The starting design was a 76-residue helical minibinder, modelled against a Mut7-C RNAse domain-containing protein from Syntrophobacteraceae.

Target sequence: MSERPSPEKRFVVDIMLGKVAKWLRILGFDARCLRVDSSAQVTRFREEGRIIVTRRRQWCGSTGVFCLTSNDPSEQLKELIAAVPIRLEELRPLRRCILCNLDLEVLPRDRVFGRVPDFVFETNECFHHCPGCGRIYWPGTHLVRMVERMRRELNWSG

Starting binder: SDFAILAEALIDIMEVVDDLIDEDVPVPEALRRLGRLVPRLVRRAARRSPEAGEIVAEIGEVYAQQLIDYDERRRR

The two are predicted to dock like this:
């Protein structure tokens, strides 16, 4: 799944919608999160081909701008899904740093030792990292292994 | 749509993780709760599309990684 090219849709998400930006990054989309407070910014981001997501009414009605009305993050996600068509084949989980919005890069296993919990290191062969903040990521399927290991080590708690 | 099913799973996972962080739940317990929730969401999504099921599983792993990273930073 993570071998496919980066998603083509790119976003600018107004800072008041930080959880929306996080969700988009989790799905693999380039999603800049910043204050959108001038028409010059709106024009520039639109010309860059970015989809603009905001709650500020003054930008509503502009081409390429999607306005969300709710204060609740769950409702905000529902509004976004209704407004911006996204297909499953566009999604690239674990391809982007959720903090820095940078593409993740492969990190050789011999550089990971001591930088993640031992059980993560022991159960994974491939790692990625953010070149900006250094945060390390690893492929899916380890959740089940972590739960099973914790049950064995916490035998009495089930 | 298939994406709508995925969005429902995302919301469920997000709400659980947010609650666990807000309540300062120990990371082993938080991972245990995710370990019960995520497989159910994967099976539900997979009935509609095997691809959707795989994506829900990967999203669950991303949130598990955030909990581990949160725990690591707190201990430093």

Binder helix 1 laid F3, L10 and M14 against a hydrophobic surface that included target W23, L27, L77 and I81, with binder D18 forming a salt bridge to target K19. Helix 2 touched target L143 and M150, and helix 3 ran from target L88 past I26 to W138 and P117. All structures and binding effects here were computed, and none was tested by experiment. Each candidate carried swaps in the binder and was compared with the reference, the best design up to that point.

The first candidate swapped D to E at position 2 and L to M at position 31. Its predicted binding resembled that of the reference. Either acid at position 2 rested on target L88, and M31 kept the contact with target M150 while also reaching W156. These conservative swaps brought no evident gain and were not kept.

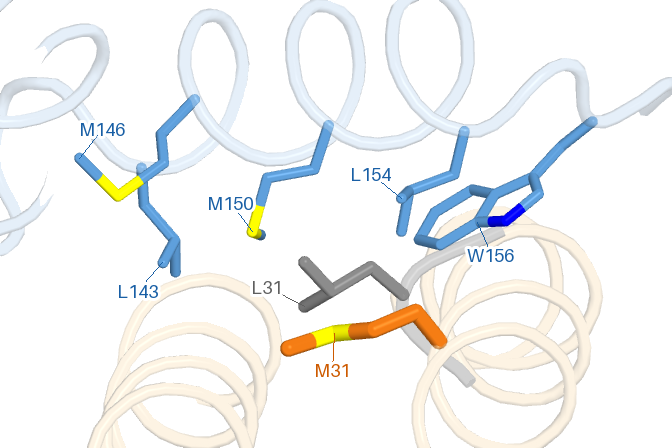
L to M at position 31 near target M146, M150 and W156, with the old side chain gray, the new one orange and target residues blue. Each close-up shows one of several predicted models, with close polar atoms joined by dashes; the text follows the consensus of the predictions, so the two can differ.

Next came M to I at position 14, in helix 1. The predicted change in binding was a decrease. Both side chains packed against target W23, so the contacts alone did not explain the loss. A stiff, branched isoleucine may have fitted less comfortably beside the indole ring. M14 stayed.

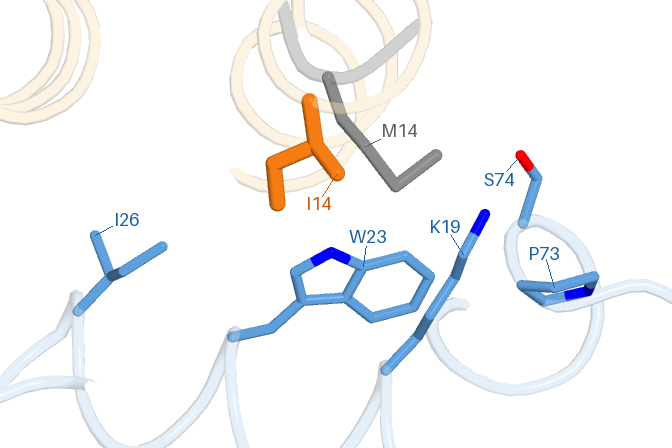
M to I at position 14, with target K19, W23 and I26.

Swapping E to M at position 58, in helix 3, sharply reduced predicted affinity. E58 had lain against target P93, whereas the variant could not be placed reliably on the target. Its contacts therefore offered no explanation, and the glutamate was retained.

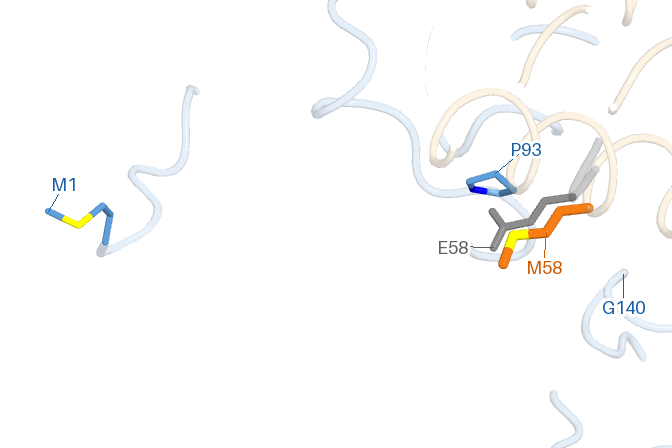
E to M at position 58, with target P93 and G140.

With E to S at position 51, modelled binding was on a par with the reference. E51 had leaned on target L88, close to the like charge of target E89. Serine removed that charge but only grazed L88, and binder I11 lost touch with target K78. Relief of repulsion and loss of packing may have cancelled, and the reference stood.

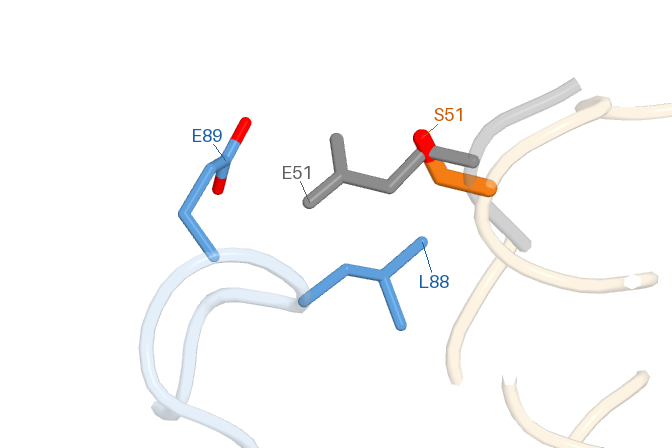
E to S at position 51, with target L88 and E89.

The next candidate combined F to M at position 3 with A to S at position 57. Predicted binding increased, and this became the reference. F3 had packed among target L27, I81, I86 and L91; M3 gave up L27 and added L88, while binder A7 lost contact with target I81. Position 57 made no consistent contact before or after. A flexible methionine plausibly suited this aliphatic patch, but neither swap was tested alone.

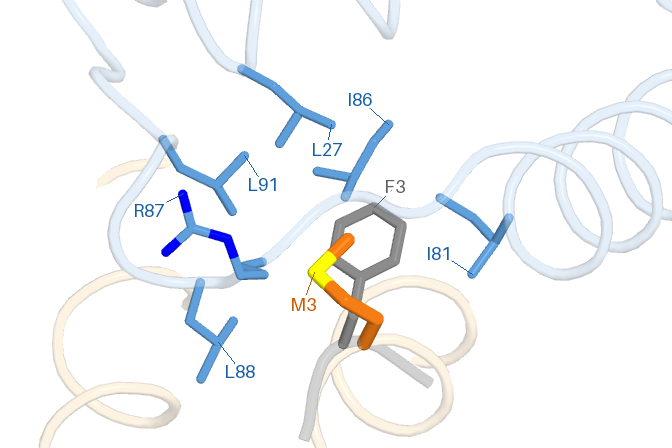
F to M at position 3, with target L27, I81, I86, L88 and L91.

The swap of A to L at position 64 lowered predicted affinity. Alanine had only brushed target L143 and M146, while leucine packed against both and reached M150. Binder E61 shifted too, losing its hydrogen bond to the backbone of target L143 and gaining one to W138. The added bulk may have disturbed the seating of helix 3, so A64 remained.

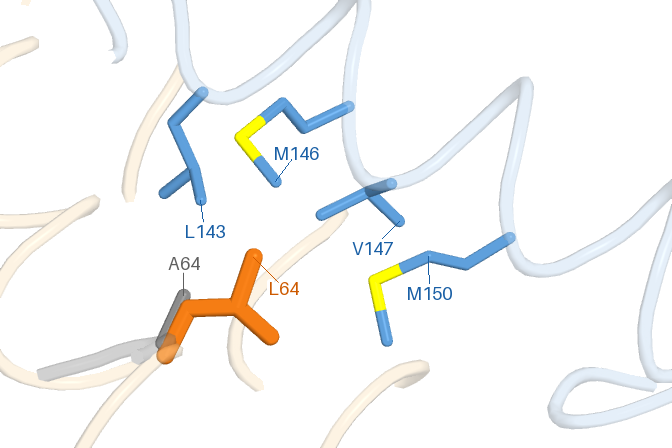
A to L at position 64, with target L143, M146 and M150.

For E to S at position 61, predicted binding far surpassed that of the reference. Glutamate had rested on target G140 and hydrogen-bonded to the backbone of L143. Serine instead bonded to target W138 and to the backbone of W138 and P139. Helix 2 also resettled, with binder P28 moving from target W156 to M150 and L154, and binder L31 reaching target F119. A short hydroxyl side chain probably let helix 3 nestle against this backbone without having to accommodate a charge. S61 was carried forward.

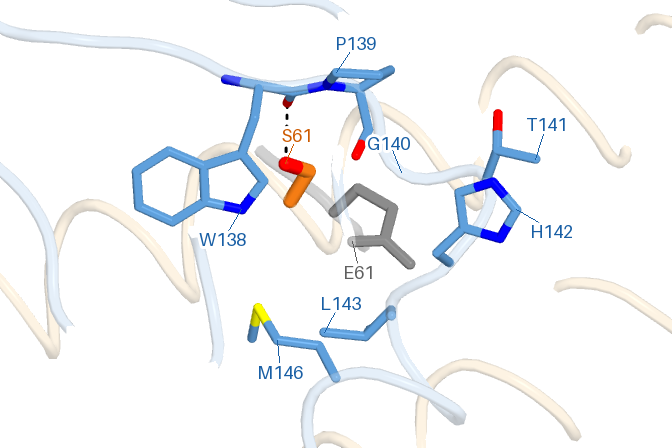
E to S at position 61, with target W138, P139, G140 and L143.

Changing R to E at position 32, in helix 2, made no clear difference to predicted binding. R32 had sat against the like-charged target R151; E32 formed a salt bridge with it and touched V147. The pairing looked attractive, but water may have screened it, and the swap was not adopted.

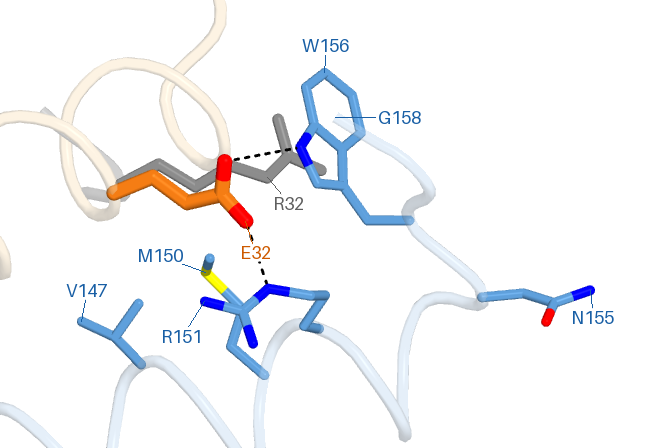
R to E at position 32, with target V147 and R151.

Together, M to W at position 3 and A to G at position 64 greatly reduced predicted affinity. M3 had packed on target I81, I86 and L91, and A64 had lightly touched target L143 and M146. The variant had no dependable binding orientation. Tryptophan could have crowded its patch, or glycine could have loosened helix 3; the two could not be separated, and both were dropped.

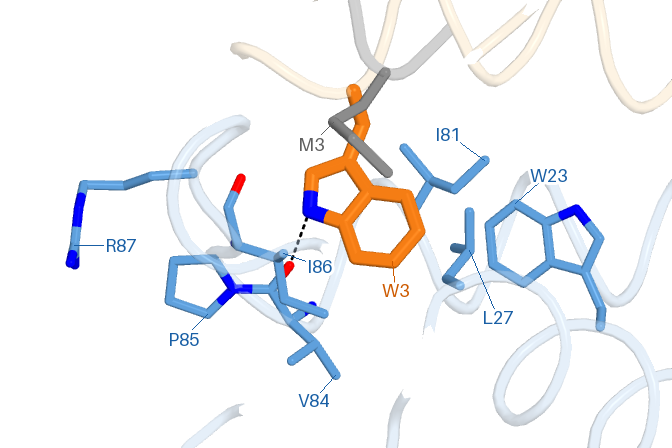
M to W at position 3, with target L27, I81 and I86.

With L to H at position 10, modelled binding fell far behind the reference. L10 had packed against target W23 and L77, and the histidine variant yielded no trustworthy complex. A polar ring was probably a poor substitute on this greasy surface. Leucine stayed.

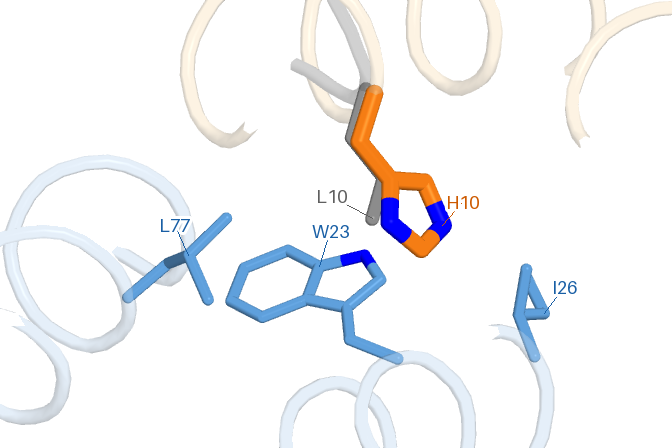
L to H at position 10, with the variant laid onto the earlier design's pose beside target W23, I26 and L77.

For A to Y at position 7, the prediction was a large decrease in binding. Alanine had sat against target L77, whereas tyrosine reached W23 and I81. Binder M3 moved off target I81 toward R87 and L88, and binder I11 lost target S74. The ring seemed too large to fit without displacing its neighbours, and it was discarded.

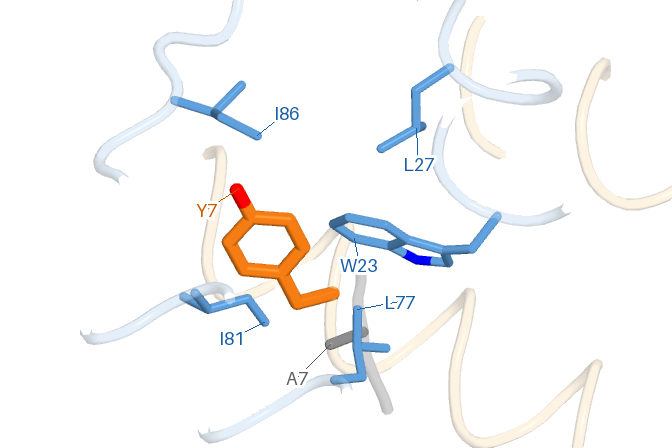
A to Y at position 7, with target W23, L77 and I81.

The swap of R to F at position 32 was neutral for predicted affinity. It removed the like-charge pairing with target R151 and packed against V147, R151 and W156. Since neither a salt bridge nor an aromatic ring had helped here, the position appeared tolerant, and R32 remained.

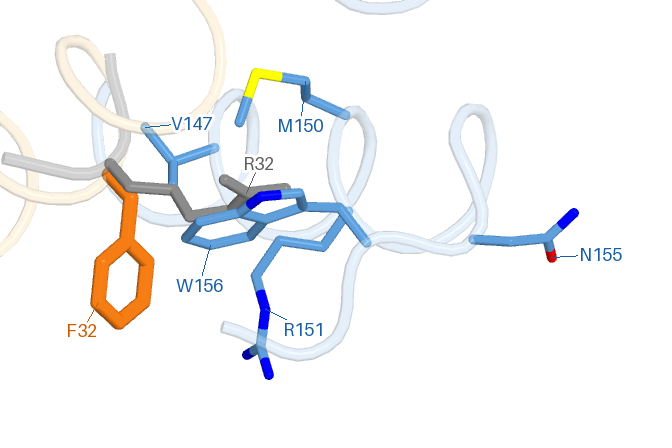
R to F at position 32, with target V147, R151 and W156.

With A to Y at position 64, predicted binding trailed the reference by a wide margin. Where alanine had skimmed target L143 and M146, tyrosine packed on L143. Binder P28 lost target M150 and L154, and binder L31 exchanged target F119 for W156. As with leucine, the likely trouble was bulk, here upsetting the placement of helix 2. Alanine was kept.

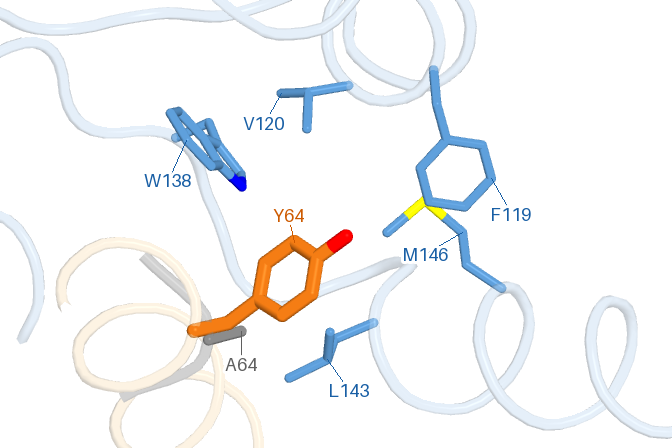
A to Y at position 64, with target F119, W138, L143 and M146.

The following candidate swapped M to D at position 14. Predicted binding increased. Aspartate preserved the packing on target W23 and added salt bridges to K19 and K22. Binder Y63 also gained a hydrogen bond to target W23, and binder E8 paired with target K78. The lysines apparently rewarded a negative charge, which neither methionine nor isoleucine could supply. This became the reference.

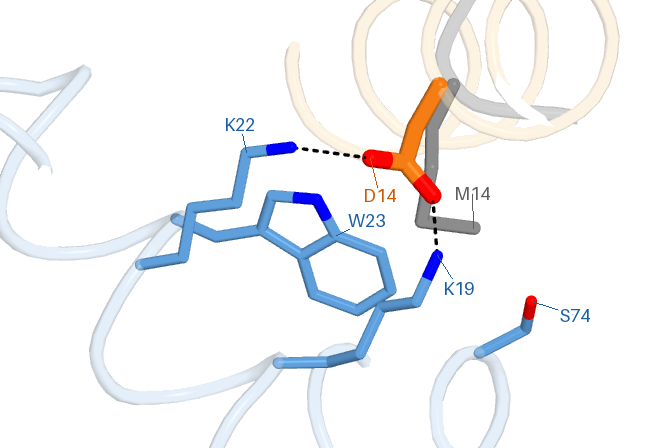
M to D at position 14, with target K19, K22 and W23.

Swapping E to F at position 72, late in helix 3, left predicted affinity essentially unchanged. E72 had no stable partner in the reference, while phenylalanine lay on target R115, V116 and P117. Meanwhile, binder P28 and L31 lost target M150, and L31 also lost F119. Gains in one place may have been offset in another, and the swap was not kept.

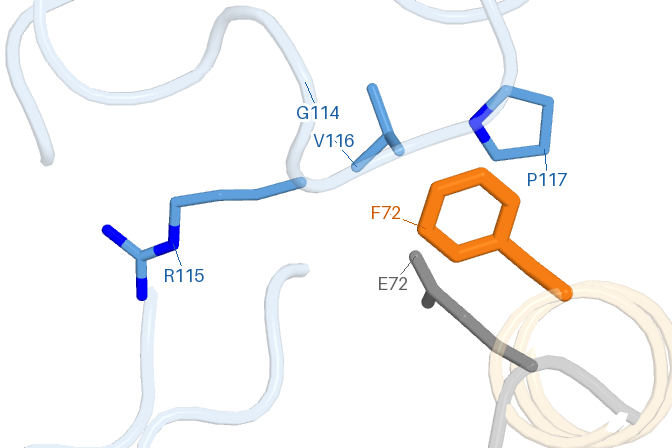
E to F at position 72, with target R115, V116 and P117.

A candidate with A to V at position 7 and V to I at position 62 surpassed the reference in predicted binding. Position 7 moved its contact from target L77 to I81. I62 kept target I26 and I98 and extended to L94 and Y137. These modest enlargements plausibly filled hydrophobic space without the crowding suspected for tyrosine at position 7. Both were carried forward, though their separate contributions were unknown.

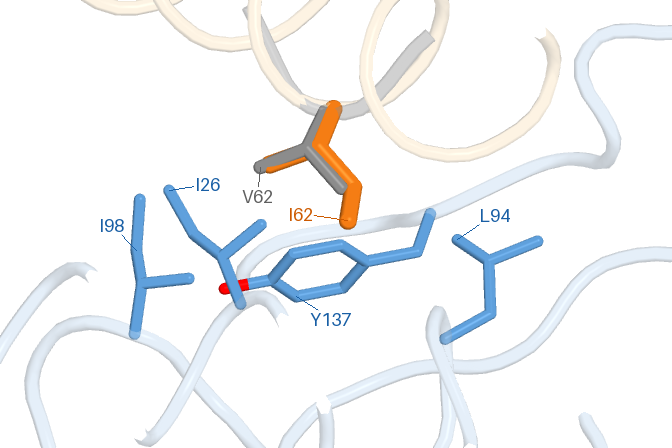
V to I at position 62, with target I26, L94, I98 and Y137.

For E to K at position 51, no clear change in binding was predicted. In this reference, E51 formed a salt bridge with target R4 and rested on L88. Lysine kept the packing but lost the bridge and approached the positive target R92. Tolerance of a charge reversal suggested that the bridge mattered little. E51 stayed.

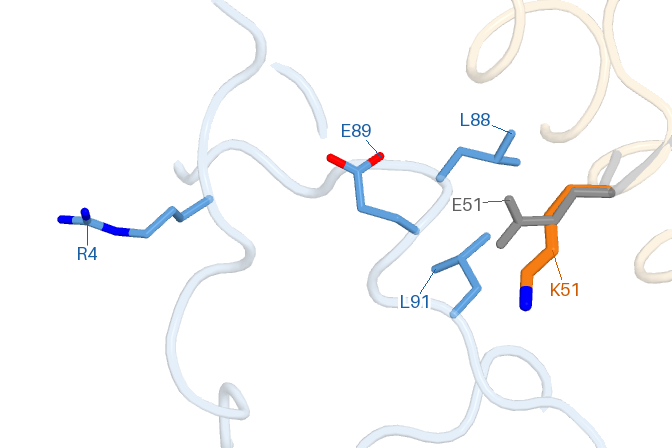
E to K at position 51, with target R4, L88 and E89.

The swap of E to R at position 15 was neutral for modelled affinity. E15 had by then only a glancing contact with target S74, and arginine found no lasting partner. The position probably faced mostly solvent, and the reference was unchanged.

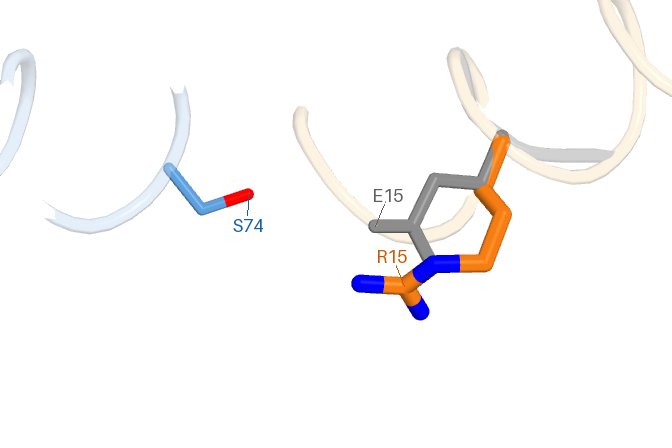
E to R at position 15, with target S74.

With D to E at position 18 and E to D at position 51, predicted binding resembled that of the reference. E18 maintained the salt bridge to target K19, while the shorter D51 lost target R4 and scarcely reached L88. This fitted the earlier tolerance at position 51, and neither swap was kept.

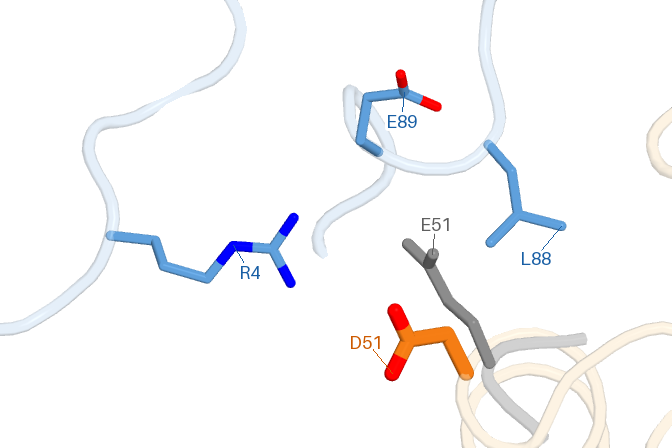
E to D at position 51, with target R4, L88 and E89.

The best design overall carried M3, V7, D14, S57, S61 and I62. It had a confidently modelled interface and was predicted to bind far better than the starting design.

Final binder: SDMAILVEALIDIDEVVDDLIDEDVPVPEALRRLGRLVPRLVRRAARRSPEAGEIVSEIGSIYAQQLIDYDERRRR

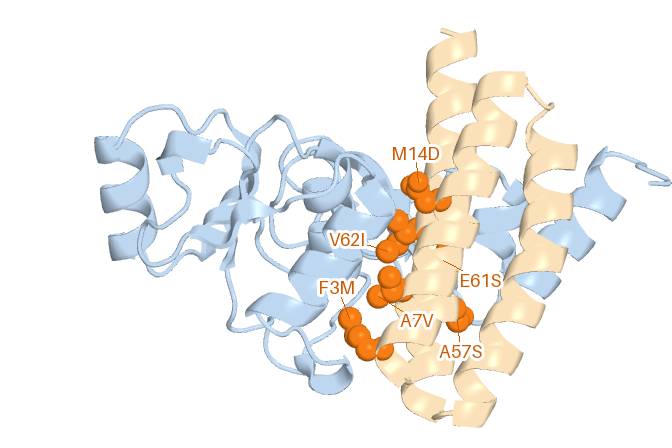
The final complex, with the target pale blue, the binder pale orange and side chains that differ from the start as orange spheres.

For this target, the predictions favored a hydrophobic face on binder helix 1, with L10 against target W23, I26 and L27, and moderately sized M3 and V7 near target I81. Beside it, they favored aspartate at position 14 for target K19 and K22, with either acid at position 18 pairing with K19. On helix 3, the largest gain came from a small hydrogen-bonding serine at position 61, facing the backbone of target W138 to G140. It was flanked by binder E58, against target P93 and G140, and I62, against target I26, L94, I98 and Y137. The support for M3, V7, S57 and I62 came only from paired swaps.

The predictions disfavored tyrosine at position 7, histidine at 10, isoleucine at 14, methionine at 58, leucine or tyrosine at 64, and tryptophan at 3 combined with glycine at 64. Positions 15, 32, 51 and 72 tolerated the swaps tried without benefiting. Overall, well-fitted side chains and well-placed polar groups were favored over simply adding contact.